Side-chain replacements in a nanobody against a bacterial restriction endonuclease

The starting design is a 123-residue nanobody that cannot be placed with confidence on its target, a bacterial restriction endonuclease. Every structure and every gain or loss described here is a computational estimate, not a measurement.

Target sequence: MREPSILERWEISEEKLTDLVDKNPSLRGMILGYVAEDKFHELFLEDERVKEVSKDDDHDRKKKGDRTFIYKGKKFTVEVKSLQTAMCKKNEDGTYSGKAQVDGSDRRIVKFPDNSELNTTLLLKGEFDLLAVNCFAFGEGWKFAFAKNSDLPTSTFKKYTEEQRKQLIASLIPVTWPPKPPFSDDPFHLLDEMIAAPEEEPVIEESSELKEVKEDIDVVKVKS

Starting nanobody: EVQLVESGGGVVQPGGSLRLSCAASGFTLDDYFNYWYRQAAGIERELIASIARDDDTAYVDSVKGRFTISRDNSENTMYLQMNSLRAEDTGLYYCTAGSFSGHRFGFPGLFYWGQGTLVTVSS

Predicted structure:
Amino acid sequence: MREPSILERWEISEEKLTDLVDKNPSLRGMILGYVAEDKFHELFLEDERVKEVSKDDDHDRKKKGDRTFIYKGKKFTVEVKSLQTAMCKKNEDGTYSGKAQVDGSDRRIVKFPDNSELNTTLLLKGEFDLLAVNCFAFGEGWKFAFAKNSDLPTSTFKKYTEEQRKQLIASLIPVTWPPKPPFSDDPFHLLDEMIAAPEEEPVIEESSELKEVKEDIDVVKVKS
Amino acid sequence: EVQLVESGGGVVQPGGSLRLSCAASGFTLDDYFNYWYRQAAGIERELIASIARDDDTAYVDSVKGRFTISRDNSENTMYLQMNSLRAEDTGLYYCTAGSFSGHRFGFPGLFYWGQGTLVTVSS
């Protein structure tokens, strides 16, 4: 005997549940996040070429990469991000354009080769292998655009030093559908390229302990 | 209580300038991306500018070069400097905060909206 559905247990119709979800953007976004995770798994992580899929502990903020997996005997990490839905548009030629928000969930202290430090949400060059951008917001079904970390644009924020900018991935990255370089809808081609490339060195390690930052408040003096 | 309060709107001649403010309380603005939207009569709200948690900015083409979004985290306040104003910039301007980056698979950002501040560009 089948277990009763959530609809049966809650005594609501599909139409009513749809209405409740549609009228509550925060709820809709939360549910959509779980659906997107299921779709990413179904479309890419369940591929027979992908082995030993695991998920990083959500509480380990020092490691980036939503999932790890083995492909052709090599371990890879993938970071999944989403489009800013407000910036998505359909172009006159039928293609889509938007911006991916590519930053971490929390601020962290990062040390750079020039001995400077930043308390930043930005992701780092070399910190993960593959970026996947959830392109559902473009419409026309579930799809993801992929890029190698090494090919991602870096920060242009003038407050950072040149050395810091080189190591920090931009927080907003243009994405199109169909994808254009550095993005692709074929992650396995990108993985093959990474297998063929020289081993990349780790670039930056974040502190495992929060350091108290004793900075003068950068206000009011001089400037405007 | 979570609030966003816009101010600084008014009547200005074409070519003029205004500075809008968006003061937040009940939450920290730079935990989220922040945005300015505008709405002309009879038209849906449109995004015009965004500022990332690390202060990186983006603009729609129609305002790029004329408008500047900024944030003062010590005052928990966001700004929109509007220069070279045109008649088509007339509308109700809203600030909002939200983020799609809190969840690796599109976990929802929370969107908080202000009540809006009116900008009228007329000769």
């Amino acid at each position: 005997m089948r277990e009763p559905s959530i609809l049966e247990r809650w005594e609501i119709s599909e139409e009513k549940l749809t209405d409740l979800v549609d009228k509550n953007p925060s709820l809709r976004g939360m549910i959509l996040g779980y659906v997107a995770e299921d779709k990413f798994h179904e479309l890419f992580l369940e591929d027979e070429r992908v082995k030993e899929v695991s998920k990083d502990d959500d509480h380990d903020r020092k490691k980036k990469g939503d999932r790890t997996f083995i492909y052709k005997g090599k371990k890879f990490t993938v970071e999944v991000k989403s489009l800013q839905t407000a910036m998505c548009k359909k172009n006159e030629d039928g293609t889509y354009s938007g911006k991916a928000q590519v930053d971490g969930s929390d601020r962290r202290i990062v040390k750079f080769p020039d001995n400077s430090e930043l308390n930043t949400t930005l992701l780092l060059k070399g910190e993960f292998d593959l970026l996947a951008v959830n392109c559902f917001a473009f419409g026309e079904g579930w799809k993801f655009a992929f890029a190698k970390n090494s090919d991602l644009p870096t920060s242009t924020f003038k407050k950072y030093t040149e050395e810091q900018r080189k190591q920090l991935i931009a927080s907003l990255i243009p994405v199109t559908w169909p994808p254009k370089p550095p993005f692709s809808d074929d992650p396995f081609h990108l993985l093959d390229e990474m297998i063929a490339a020289p081993e990349e060195e780790p670039v930056i390690e974040e502190s495992s302990e929060l350091k108290e930052v004793k900075e003068d408040i950068d206000v009011v003096k001089v400037k405007s | 209580e979570v609030q966003l309060v816009e101010s600084g709107g008014g009547v200005v001649q074409p070519g003029g300038s205004l500075r809008l403010s968006c003061a937040a309380s009940g939450f920290t603005l730079d935990d989220y991306f922040n945005y300015w939207y505008r709405q002309a009569a009879g038209i849906e709200r449109e995004l015009i500018a965004s500022i990332a948690r690390d202060d990186d900015t983006a603009y729609v083409d129609s305002v790029k070069g004329r408008f500047t979004i900024s944030r003062d985290n010590s005052e928990n306040t966001m700004y929109l400097q509007m220069n070279s104003l045109r008649a088509e910039d007339t509308g109700l301007y809203y600030c909002t905060a939200g983020s799609f980056s809190g969840h690796r698979f599109g976990f929802p950002g929370l969107f908080y909206w202000g009540q809006g501040t009116l900008v009228t560009v007329s000769s």

Residues are numbered sequentially along each chain, not by an antibody scheme. Replacements are always in the binder.

With no reliable contacts to go on, what does F105->G in CDR3 do?

Prediction: The modelled interaction gets stronger, and this mutant becomes the current lead. The binder settles into a pose with G105 just brushing target G33. Removing the ring may relieve crowding or let the loop bend to fit.

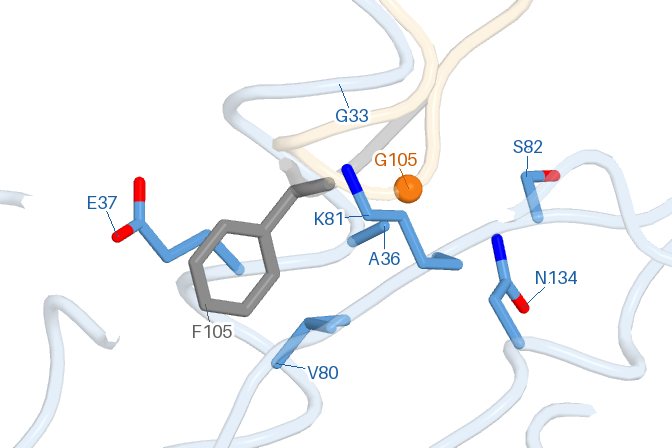
F105->G near target G33, E37 and S82, with the old side chain gray, the new residue orange and target residues blue. Throughout, dashed lines are the polar contacts of just the one model drawn; the discussion ignores those that don't recur across predictions.

S50 in CDR2 hydrogen-bonds to target Q84. How does S50->Q fare?

Prediction: The modelled interaction weakens, and the binder's position becomes uncertain. Glutamine can also form hydrogen bonds, but it is probably too long for this spacing.

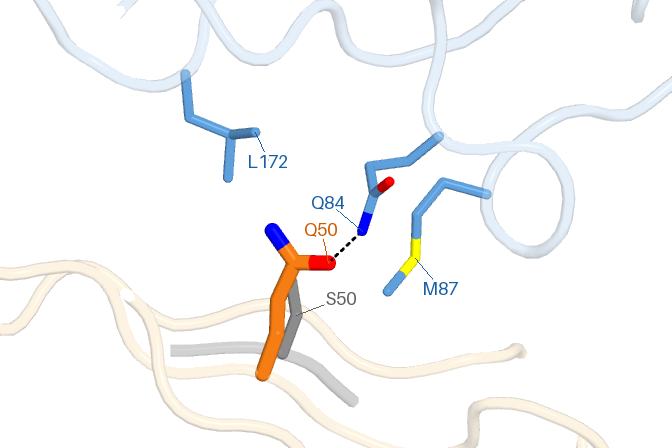
S50->Q with target Q84, M87 and L172.

A52 in CDR2 only grazes target S171. What follows from A52->H?

Prediction: A much weaker modelled interaction results, with no dependable pose. Light contact need not mean spare room, and the imidazole ring may crowd the interface.

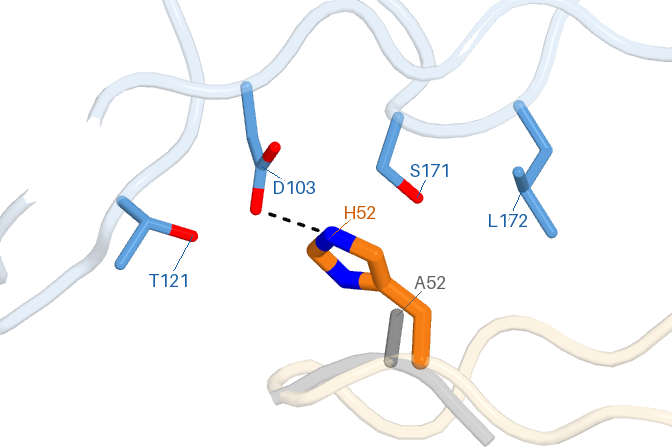
A52->H with target D103, T121, S171 and L172.

D56 in CDR2 rests against target L172. What is the effect of D56->T?

Prediction: The modelled interaction is weaker than the current lead's. There is no settled pose to explain why, though threonine's branching close to the backbone might suit this loop poorly.

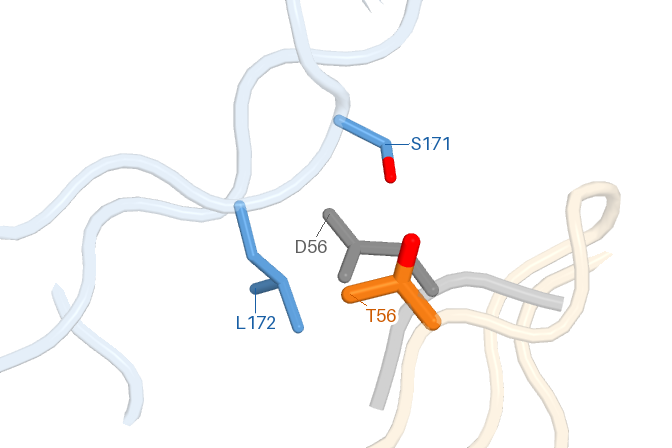
D56->T beside target S171 and L172.

D54 in CDR2 lies against target L122 and F157 and hydrogen-bonds to target S171. What happens with D54->L?

Prediction: The modelled interaction weakens sharply, and the binder loses its defined placement. Despite the hydrophobic neighbors, this position seems to need aspartate's charge or hydrogen bonding, and leucine offers neither.

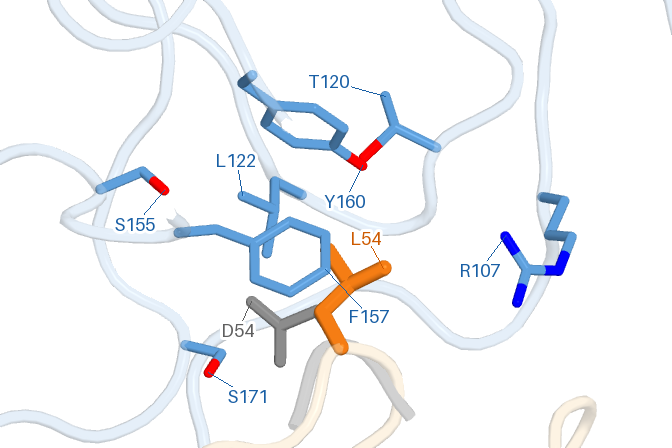
D54->L among target L122, S155, F157 and S171.

F100 in CDR3 leans on target S105. How does F100->T compare?

Prediction: The modelled interaction becomes much stronger, and the replacement joins F105->G in the current lead. T100 hydrogen-bonds to target K81 and D103, including the D103 backbone. The pose shifts, bringing binder R53, D54 and S101 against target L122, Y160 and S105, respectively, while a backbone hydrogen bond from binder D30 to target R107 is lost. A small hydroxyl-bearing side chain probably suits this charged patch better than a phenyl ring.

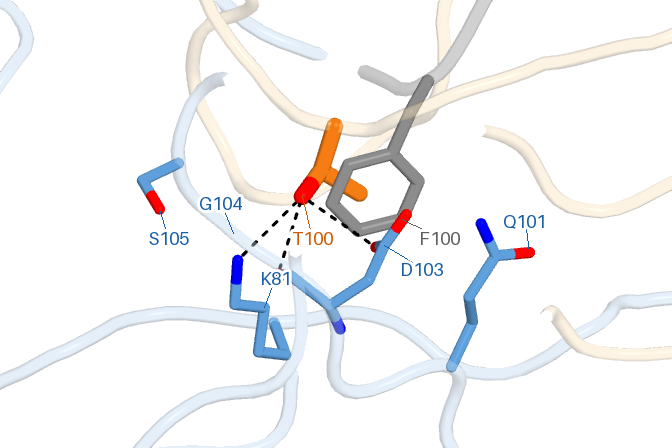
F100->T with target K81, D103 and S105.

F33 in CDR1 nestles against target Q101, D103, S171 and L172. What does F33->W bring?

Prediction: It makes the modelled interaction weaker. W33 keeps those neighbors and adds a hydrogen bond to target D103, but the binder shifts. Binder R53 trades target L122 for T121, and although other contacts form, binder D31 leaves target R107 and binder D54 loses a hydrogen bond to target S155. The larger ring may cost more elsewhere than it gains locally.

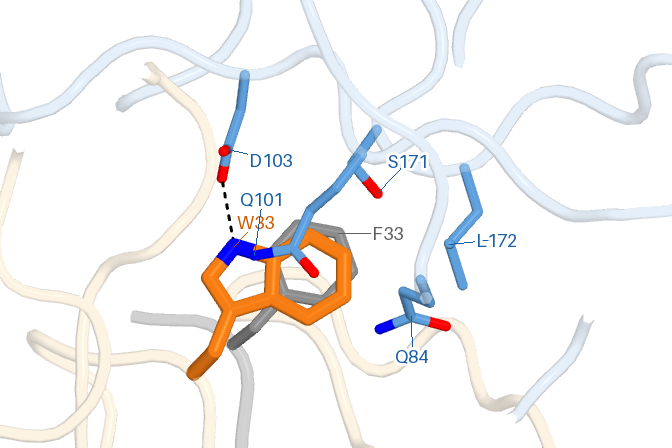
F33->W with target Q101, D103, S171 and L172.

Binder F33 still occupies that patch, while Y112 in CDR3 touches target K223. What comes of F33->E + Y112->Q?

Prediction: The modelled interaction is far weaker, and no reliable pose emerges. Glutamate would remove aromatic packing and put a negative charge near target D103, but the effects of the two replacements cannot be separated.

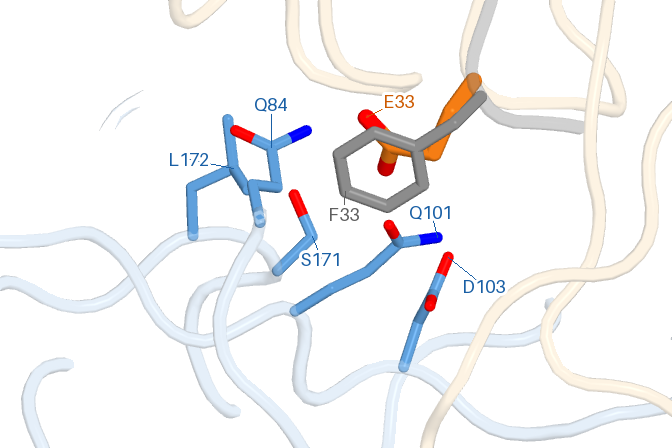
F33->E with target Q101, D103, S171 and L172.

Binder D56 contacts target L172, and H103 in CDR3 has no consistent target partner. How does D56->A + H103->G turn out?

Prediction: The pair strengthens the modelled interaction, and both are carried into the current lead. A56 still meets target L172, and G103 still lacks a steady partner. Backbone hydrogen bonds appear from binder T100 to target D103 and from binder G105 to target E37. Alanine may suit the leucine, and glycine may help CDR3 settle, but neither can be credited alone.

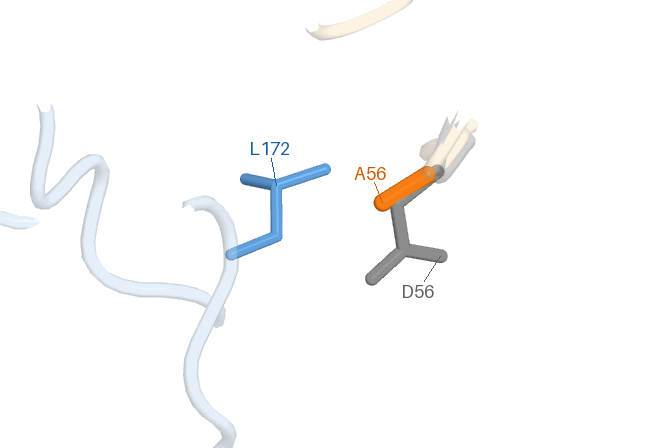
D56->A beside target L172.

The backbone of binder G105 hydrogen-bonds to target E37. What does G105->D do?

Prediction: The modelled interaction gets much weaker. In a shifted pose, D105 forms a salt bridge with target K81 and a backbone hydrogen bond to target S105, but sits near negatively charged target E79. Binder R104 approaches target R67, also a like charge, and binder L47 and V60 lose contact with target Q84 and M87. Since phenylalanine also fares worse here, glycine's small size or flexibility probably matters.

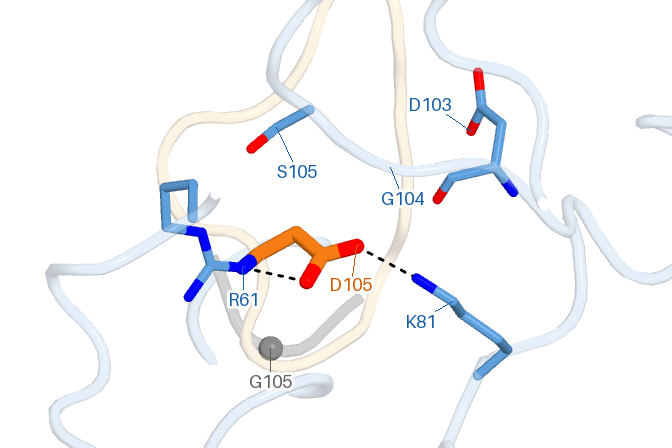
G105->D near target K81, D103 and S105, with the previous binder laid onto the new pose.

Binder F33 still lies against target Q101, D103, S171 and L172. How does F33->W fare now that the current lead carries A56 and G103?

Prediction: Again the modelled interaction weakens. W33 hydrogen-bonds to target D103 and the pose moves. Binder D30 gains a salt bridge to target R107, but binder L47 leaves target Q84, and binder D54 loses its links to target S155 and Y160. Both tryptophan mutants disturb D54, suggesting that the extra bulk displaces CDR2.

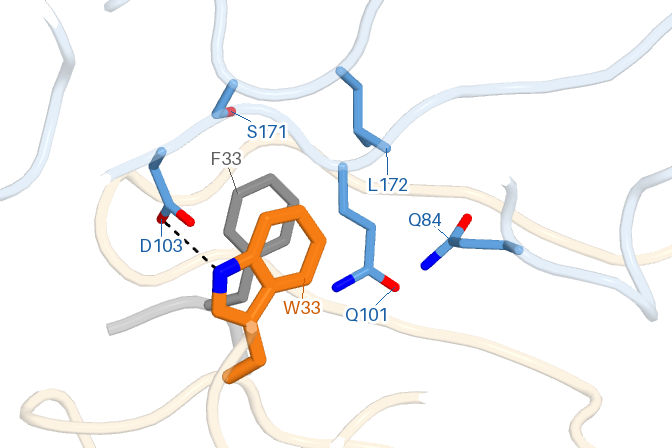
F33->W in the updated binder, with target Q84, Q101, D103 and L172.

R104 in CDR3 lies along target G33, Y34 and E37, with a hydrogen bond to Y34 and a salt bridge to E37. What results from R104->G?

Prediction: The modelled interaction loses a great deal of strength. G104 only skims target G33 and E37. Some contacts form elsewhere, but binder G106 loses its backbone pairing with target S82, and binder T100 and P108 lose packing against target D103 and Q101. Arginine likely anchors the surrounding loop to the target helix.

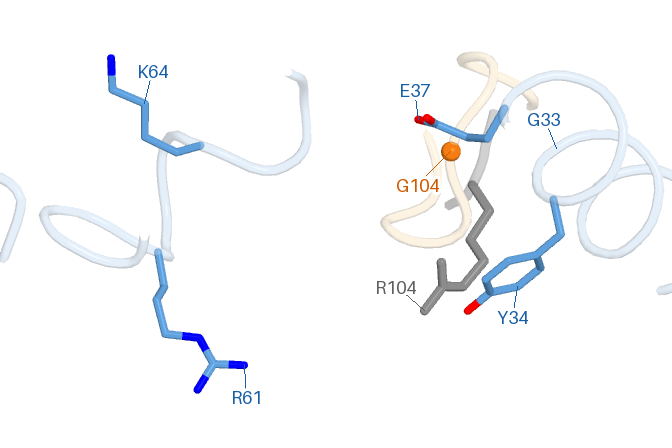
R104->G with target G33, Y34 and E37.

Binder D54 touches target L122, F157 and Y160 and hydrogen-bonds to target S155, while binder R104 holds target Y34 and E37. What about D54->N + R104->T?

Prediction: This mutant has a far weaker modelled interaction and no trustworthy pose. Both positions stay polar but lose their charge. Losing arginine could be explanation enough, so the effect of asparagine remains unknown.

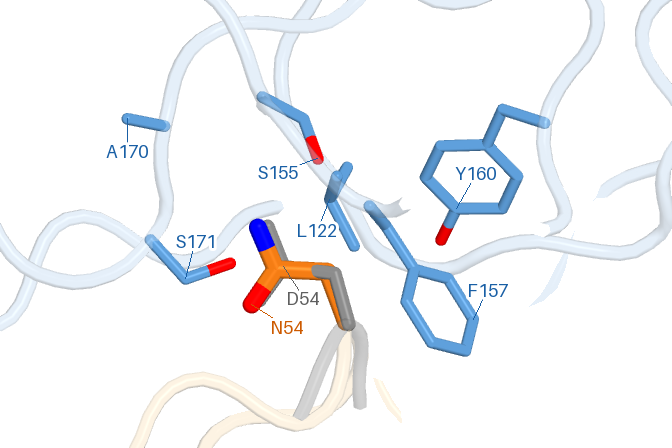
D54->N near target L122, S155, F157 and Y160, with the mutant laid onto the earlier design's pose.

A58 in CDR2 sits against target M87, and binder R104 retains its contacts with target G33, Y34 and E37. Where does A58->I + R104->F leave the design?

Prediction: The modelled interaction weakens greatly, and the binder cannot be placed reliably. Phenylalanine supplies bulk without arginine's polar bonds, and isoleucine may crowd target M87, though the share of each is unresolved.

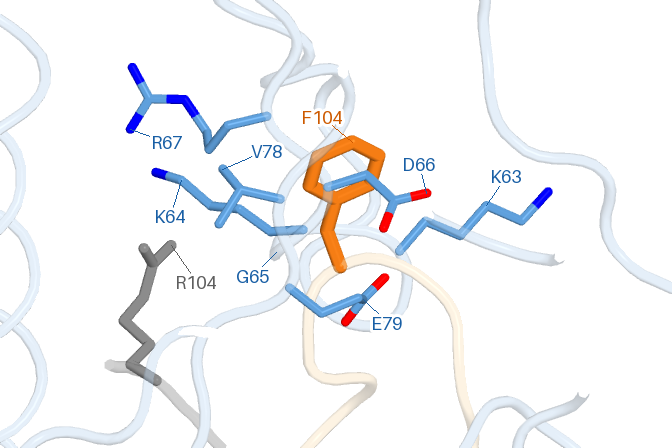
R104->F near target K64, R67 and E79, with the mutant laid onto the earlier design's pose.

The best design overall carries D56->A + F100->T + H103->G + F105->G. Its modelled interaction is far stronger than the starting design's, and its interface is predicted with confidence.

Final nanobody: EVQLVESGGGVVQPGGSLRLSCAASGFTLDDYFNYWYRQAAGIERELIASIARDDATAYVDSVKGRFTISRDNSENTMYLQMNSLRAEDTGLYYCTAGSTSGGRGGFPGLFYWGQGTLVTVSS

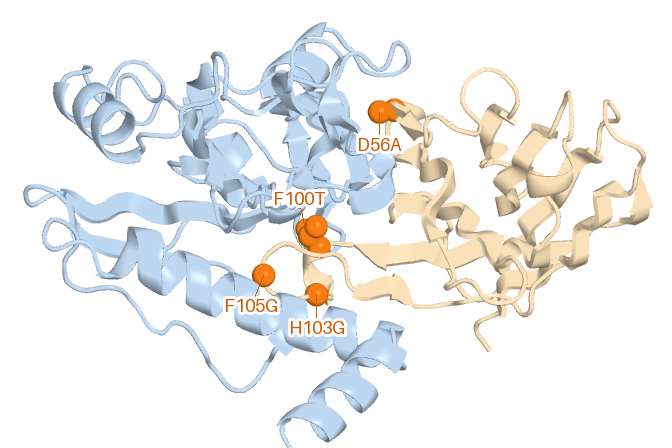
The whole final complex, with the target pale blue, the binder pale orange and side chains that differ from the start as orange spheres.

Against this target, the predictions favor a CDR3 with a small hydrogen-bonding residue at 100 facing target K81 and D103, arginine at 104 for target Y34 and E37, and glycine at 105. Elsewhere in the binder they favor phenylalanine at 33, aspartate at 54 and small side chains at 50 and 52, with A56 and G103 supported only as a pair. Binder F107, L47 and V60 add hydrophobic packing, and binder D31, E44 and D61 form salt bridges with target R107, R28 and K89, respectively, though no mutant tests these positions.

The predictions disfavor extra bulk at binder positions 33, 50, 52 and 105, leucine at 54, threonine at 56 and removal of R104. They also suggest that a new hydrogen bond or salt bridge can be a poor trade when it pulls the rest of the interface out of place.